Designing a nanobody against a type III effector

The target is a type III effector from Gammaproteobacteria, possibly a single domain of it.

Target sequence: MTNLPQSPENIESFIKRVTTQGNTVEFEQTISLIDSHYEFNACAFKNGEQHNEAGTNLGSCKILAFAKLNNLPEHATLHCFGRYYREDVLLNPKGTDHANIRNFIQFGWQGVSFSQLPLVQKS

Starting nanobody (both chains are numbered sequentially, with no antibody numbering scheme): EVQLVESGGGLVQPGGSLRLSCAASGGTISTAEMGWFRQAPGKEREFVAAILVPVSLRAYADSVKGRFTISADNSKNTAYLQMNSLKPEDTAVYYCAKQESSGGLDWGQGTLVTVSS

Structure prediction before any mutation:
Amino acid sequence: MTNLPQSPENIESFIKRVTTQGNTVEFEQTISLIDSHYEFNACAFKNGEQHNEAGTNLGSCKILAFAKLNNLPEHATLHCFGRYYREDVLLNPKGTDHANIRNFIQFGWQGVSFSQLPLVQKS
Amino acid sequence: EVQLVESGGGLVQPGGSLRLSCAASGGTISTAEMGWFRQAPGKEREFVAAILVPVSLRAYADSVKGRFTISADNSKNTAYLQMNSLKPEDTAVYYCAKQESSGGLDWGQGTLVTVSS
Repeated sequence: MTNLPQSPENIESFIKRVTTQGNTVEFEQTISLIDSHYEFNACAFKNGEQHNEAGTNLGSCKILAFAKLNNLPEHATLHCFGRYYREDVLLNPKGTDHANIRNFIQFGWQGVSFSQLPLVQKS
Repeated sequence: EVQLVESGGGLVQPGGSLRLSCAASGGTISTAEMGWFRQAPGKEREFVAAILVPVSLRAYADSVKGRFTISADNSKNTAYLQMNSLKPEDTAVYYCAKQESSGGLDWGQGTLVTVSS
């Protein structure tokens, strides 16, 4: 039951949608939005107790960096992960998959730090 | 138990090309993140390229952007690293890695790439 167009969104429209209609956002749309507007250079980052080496956990690196740069609240940030958050994690609270999503639920923004900025907005 | 087998390394002249393969068994790559790392003598292992296979999200180290391309073929359960315009500083042992959902990394044994006249 998706009625979303495939046309590229601008950052402002995406932020409004993920913040107010988070259930309509899928992981693939978030990645496409970020790739349309930013150059990505993977880096090491910390998220709660998860220590991510550069080049690992690319989706989490990209999404958490985007959300931090755009001051997204935690609930909107989680919806950027789409079904990985809403299904894989929420429906399986005792699971061990998706460690970065699970750590972000527990520790929030206070637990997130990047060794360097992995996103640079395209001109 | 996931096993990763790299192949395609060898000796190549500067400016040449190689294609590395990483064949996976004991687990699928179609839902995984696959990566290539390299280690030159006397240096720490460094990130080269990665792909989050389900969405074809690719990332590259600055030193290889525009020259290297990572890809995946789900039907062969294999990830590839196409290396073009090779330089002597690309000489290293290249390792494939697969990100497990449980937080671990599976590593291959490595394949040597030597770029020399």

All structures and binding effects described here are computational predictions, and none was measured in an experiment.

The first design made the edit E33N in the binder's CDR1, and it scored far above the starting sequence. The glutamate had rested against a target stretch comprising T56, N57 and L58, forming hydrogen bonds to the backbone of N57 and L58. Asparagine kept those bonds, stayed against T56 and L58, and added a hydrogen bond to the backbone of target G55. Nearby, binder A50 came into contact with target G55, and binder L52 with target L58.

A glutamate carboxylate can only accept hydrogen bonds, whereas an asparagine amide can both donate and accept them. The shorter, neutral side chain probably matched this exposed backbone better and let its neighbours settle closer. E33N was carried forward.

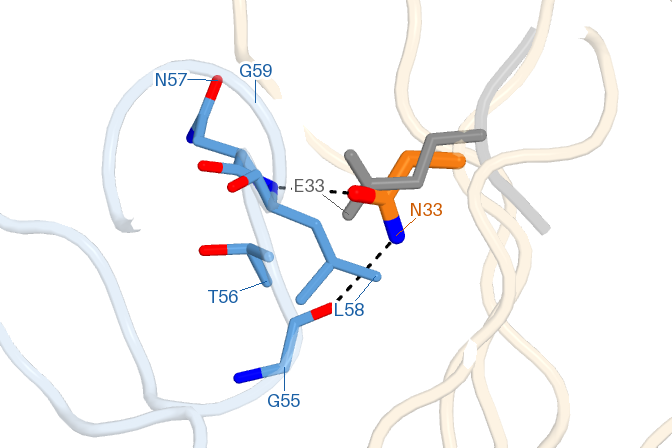
The binder edit E33N beside target residues G55 to G59, with the old side chain in gray, the new one in orange and the target's residues in blue. Here and below, any dashes link polar atoms that lie close in one sampled model; only those that persist from model to model count as bonds in the text.

The next design introduced Q99H in CDR3 and scored below the best design so far. The binder's glutamine had made a hydrogen bond to the backbone of target N57. Histidine gave up that bond and leaned against target T56, while binder L105 lost its own contact with T56. Histidine is polar too, but its rigid ring may have been unable to place a bonding atom where an amide could. The glutamine was retained.

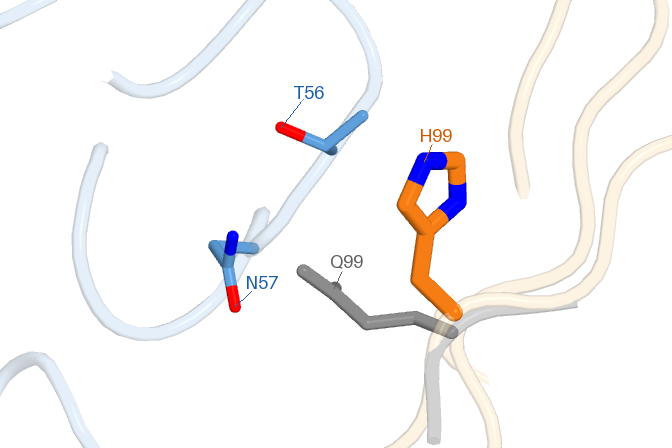
The binder edit Q99H, shown with target T56 and N57.

With R58I in CDR2, the design scored about level with the best design so far. The binder's arginine had only grazed target F40, and isoleucine did the same. Exchanging a long, charged side chain for a branched, hydrophobic one made little difference, which suggests that this side chain contributed little directly to the interface. The edit was not adopted.

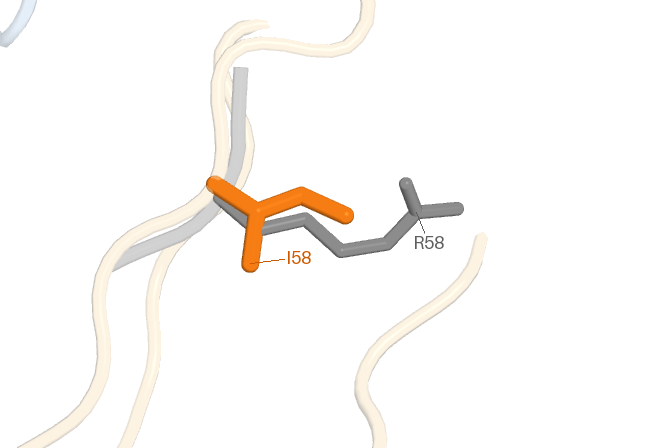
The binder edit R58I, with no target residue near enough to be drawn.

The design carrying L52M, also in CDR2, scored far below the best design so far. The binder's leucine had sat against target F27 and L58, both hydrophobic residues in helices. With methionine, the complex could not be placed reliably, so there were no new contacts to interpret. Methionine is often considered a mild replacement for leucine, but it is longer, unbranched and more flexible. The site may therefore depend on leucine's particular shape as well as its hydrophobicity, and L52 stayed.

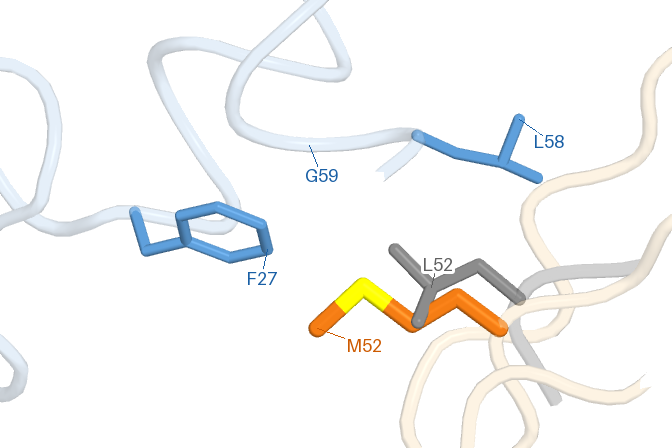
The binder edit L52M, shown with target F27, L58 and G59.

Another design shortened the CDR3 glutamine through Q99N, and it scored roughly the same as the best design so far. Where glutamine had bonded to the backbone of target N57, asparagine also found a hydrogen bond to that residue. Binder S101 gained a contact with target D97, while binder N33 no longer pressed against target L58 and binder L57 lost touch with target F40. Taken with the histidine result, this suggests that a hydrogen bond to target N57 was what mattered here, and that either amide could supply it. With no clear gain, Q99 remained.

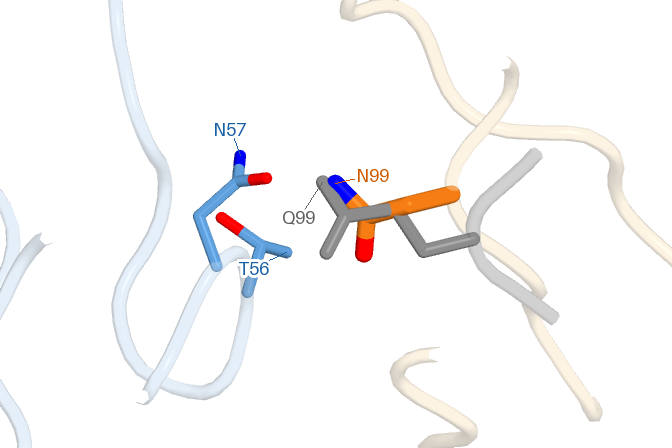
The binder edit Q99N, shown with target T56 and N57.

The edit A50E in CDR2 gave a design that scored far below the best design so far. The binder's alanine had fitted against target G55 and L58, and the glutamate version yielded no dependable binding arrangement. Glycine has no side chain, so a partner can approach it very closely, and alanine's methyl group suits such a tight space. Glutamate probably brought both excess bulk and a charge that was costly to bury. The alanine was kept.

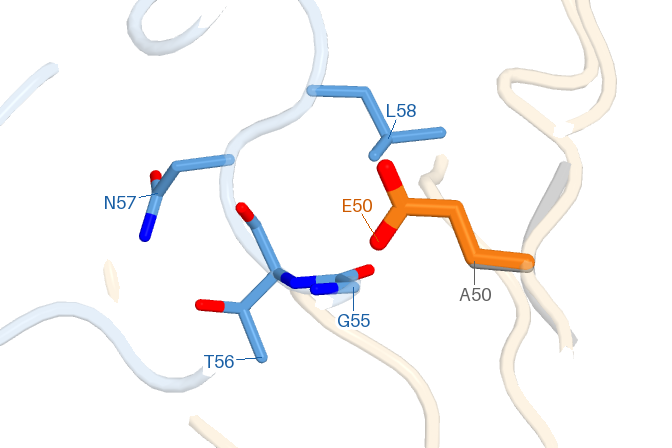
The binder edit A50E, with the variant laid onto the earlier design's pose beside target G55, T56, N57 and L58.

When L57Y was made in CDR2, the design scored far below the best design so far. The binder's leucine had nestled against target F40, L58 and K62, whose long side chain offers a nonpolar stem beneath its charged tip. The tyrosine variant had no trustworthy placement on the target. An aromatic ring might seem a natural partner for F40, but it is larger and flatter than leucine and probably did not fit the available space. The edit was dropped.

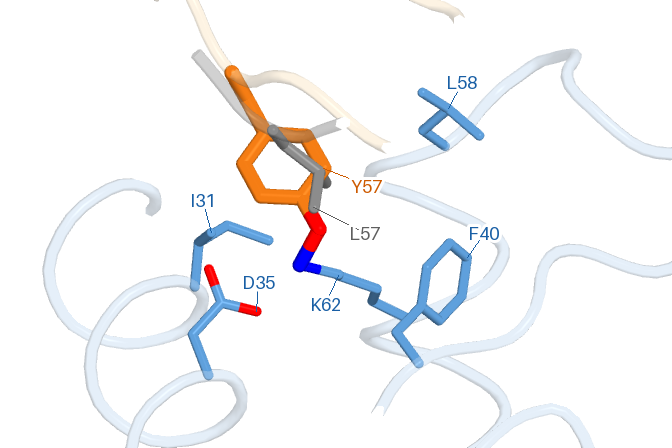
The binder edit L57Y, shown with target I31, D35, F40, L58 and K62.

A design with L52A in CDR2 scored far below the best design so far. The prediction left its position on the target uncertain, so only the original leucine's contacts with target F27 and L58 could guide an explanation. Alanine is nonpolar but probably too short to reach across those residues. Since the longer methionine had also fared badly, a close match in shape seemed the likeliest requirement, and the leucine was again retained.

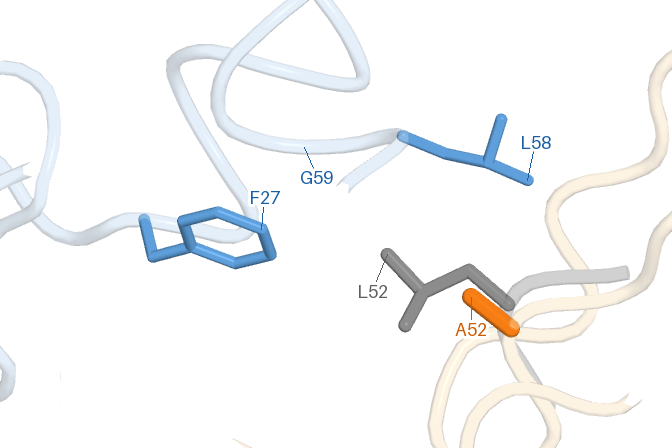
The binder edit L52A, shown with target F27, L58 and G59.

The design with R58K in CDR2 scored above the best design so far. Lysine kept the positive charge and, like arginine, only brushed target F40. The differences appeared in CDR3, where binder S101 met target D97, and binder S102 formed a hydrogen bond to target N57 and lay against H98. The edited residue's own contacts do not explain the gain, and charge is an unlikely explanation because neutral isoleucine had matched arginine. An indirect shift in how the binder sat is possible. R58K joined E33N in the best design so far.

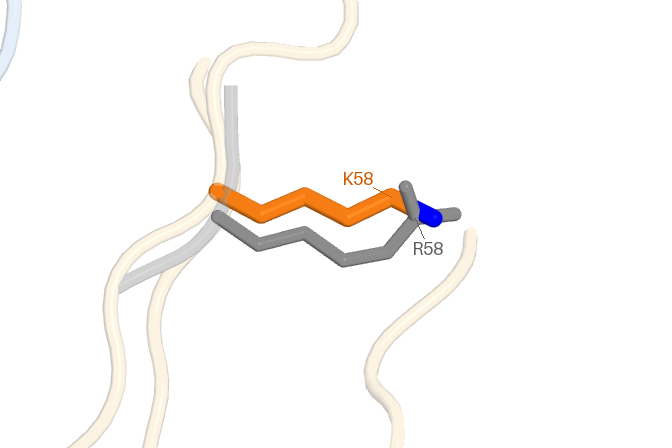
The binder edit R58K, with no target residue within drawing range.

Next came L57F in CDR2, and this design scored far below the best design so far. In that reference design, the binder's leucine touched target I31 as well as F40, L58 and K62. Phenylalanine left the complex without a reliable predicted arrangement. Because phenylalanine is tyrosine without the hydroxyl, the earlier loss was unlikely to have come from that polar group alone. The bulk or shape of the ring was the more plausible problem, and L57 was kept.

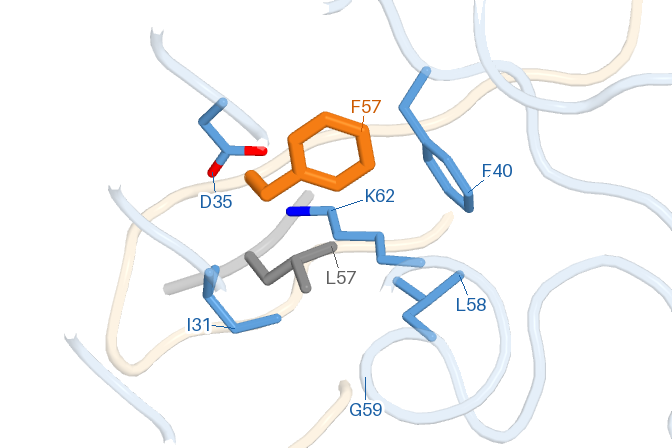
The binder edit L57F, shown with target residues including I31, F40, L58 and K62.

Making L52D in CDR2 produced a design that scored far below the best design so far. No convincing complex emerged to replace the one in which leucine met target F27 and L58. Aspartate branches at the same carbon as leucine but ends in charged oxygens, which these hydrophobic partners cannot satisfy. Together, methionine, alanine and aspartate suggested that the position needed both the shape and the nonpolar surface of leucine. This edit was set aside.

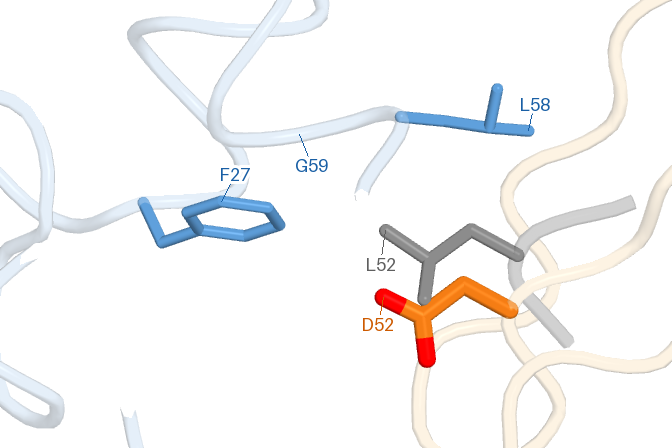
The binder edit L52D, shown with target F27, L58 and G59.

The reversal N33E restored the original CDR1 residue, and the design scored far below the best design so far. Glutamate still bonded to the backbone of target N57 and L58, but the bond to G55 disappeared. So did the contacts of binder A50 with target G55 and binder L52 with target L58, the very ones that had arrived with asparagine. Binder S102 also lost its hydrogen bond to target N57. Seeing the effect run in both directions strengthened the inference that the small amide helped the surrounding interface close up. N33 stayed.

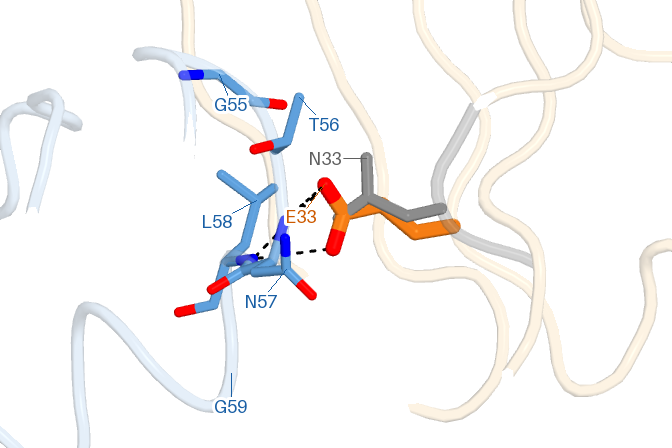
The binder edit N33E, shown with target residues G55 to G59.

With A59G in CDR2, the design scored below the best design so far. The binder's alanine had rested against target F40 and L58, which glycine only skimmed. Binder K65 gained a hydrogen bond to the backbone of target F40, but binder S101 and S102 lost their contacts with target D97, N57 and H98. Removing the methyl group probably left a small gap, and glycine's flexibility may also have loosened the fit. The alanine remained in place.

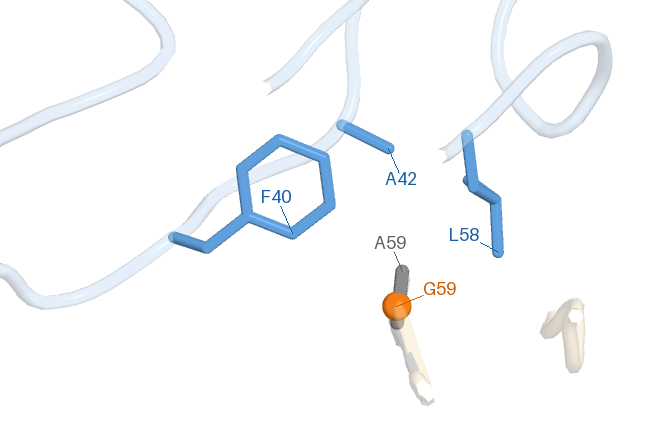
The binder edit A59G, shown with target F40, A42 and L58.

The design bearing L57G in CDR2 scored far below the best design so far. In place of leucine's contacts with target I31, F40, L58 and K62, glycine made only glancing contact with D35, L58 and K62. Binder V55 shifted from target F27 to I31, binder A59 lost target L58, and binder S101 lost target D97. Removing the side chain apparently emptied a hydrophobic space and unsettled its surroundings. With the aromatic results, this pointed to a site suited to a medium-sized aliphatic residue, and leucine was retained.

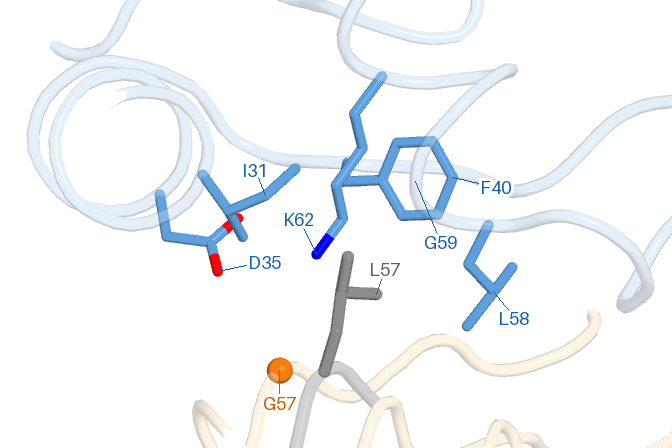
The binder edit L57G, shown with target residues including I31, D35, F40, L58 and K62.

The edit G104P in CDR3 gave a design that scored above the best design so far. Neither glycine nor proline made lasting contact with the target, but nearby binder S102 gained a hydrogen bond and close contact with target N100. Glycine allows many backbone conformations and proline very few, so the edit may have held the loop in a shape that presented S102 more favorably. G104P was carried forward alongside E33N and R58K.

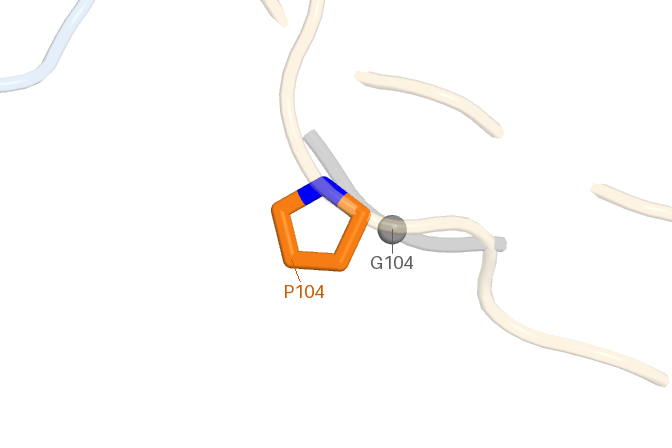
The binder edit G104P, with no target residue close enough to appear.

A design with N33Y in CDR1 scored far below the best design so far. Asparagine had bonded to the backbone of target G55, N57 and L58 while fitting against T56 and L58, whereas tyrosine gave no reliable placement of the binder. Its ring was probably too large for the space, and its distant hydroxyl could hardly reproduce the bonding of a compact amide. As with glutamate, the longer side chain appeared to suit this backbone poorly, and N33 was kept.

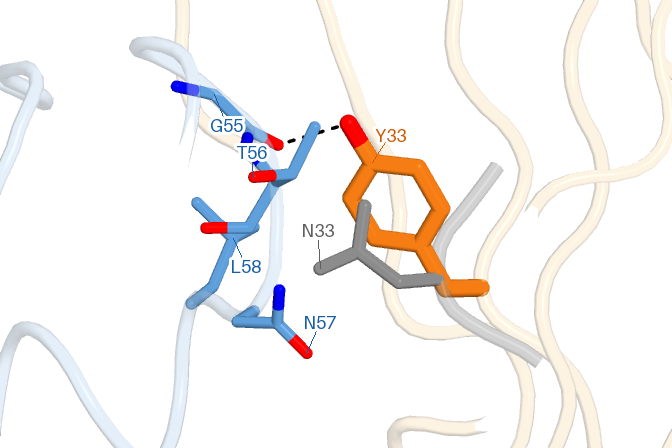
The binder edit N33Y, shown with target G55, T56, N57 and L58.

The best design overall combined E33N, R58K and G104P. It scored far above the starting nanobody, and its interface was predicted with confidence.

Final sequence: EVQLVESGGGLVQPGGSLRLSCAASGGTISTANMGWFRQAPGKEREFVAAILVPVSLKAYADSVKGRFTISADNSKNTAYLQMNSLKPEDTAVYYCAKQESSGPLDWGQGTLVTVSS

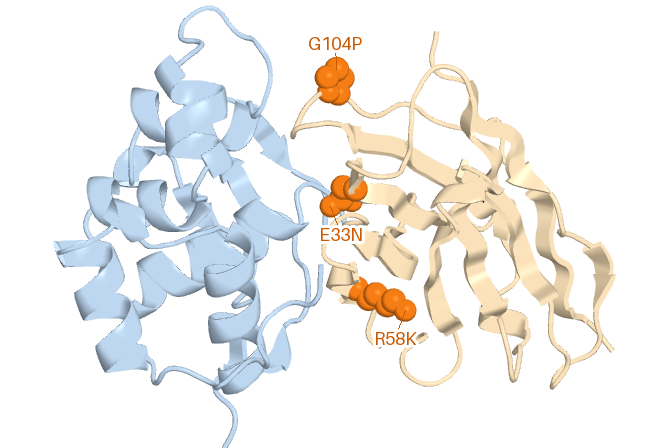
The whole final complex, with the target in pale blue, the binder in pale orange and the side chains that differ from the start as orange spheres.

The predictions favored a binder that closely matched the target stretch from G55 to L58. At binder position 33, that meant a compact, neutral asparagine bonding to the backbone, with glutamate and tyrosine to be avoided. At binder position 99, it meant an amide able to bond to target N57, either glutamine or asparagine, in preference to histidine.

Around target L58, predicted binding depended on nonpolar side chains of the appropriate size. Leucine was favored at binder position 52, facing target F27, and at position 57, facing target F40 and K62. Methionine, alanine and aspartate were strongly disfavored at the former, as were aromatic rings and glycine at the latter. Small alanines suited binder positions 50 and 59, where glutamate and glycine, respectively, lowered the predicted binding.

Away from direct contact, the predictions favored lysine at binder position 58, for unclear reasons, and proline at 104, possibly to steady CDR3. That loop placed binder S101 and S102 along target D97 to N100. In the framework, binder R45 formed a salt bridge with target E53, binder F47 lay against target A42, A54 and G55, and binder K65 bonded to target N41. These serines and framework residues were never edited, so their importance remained untested. Overall, the predictions favored preserving the snug leucines and alanines, meeting the exposed backbone with amides, and keeping added bulk and charge out of the centre of the interface.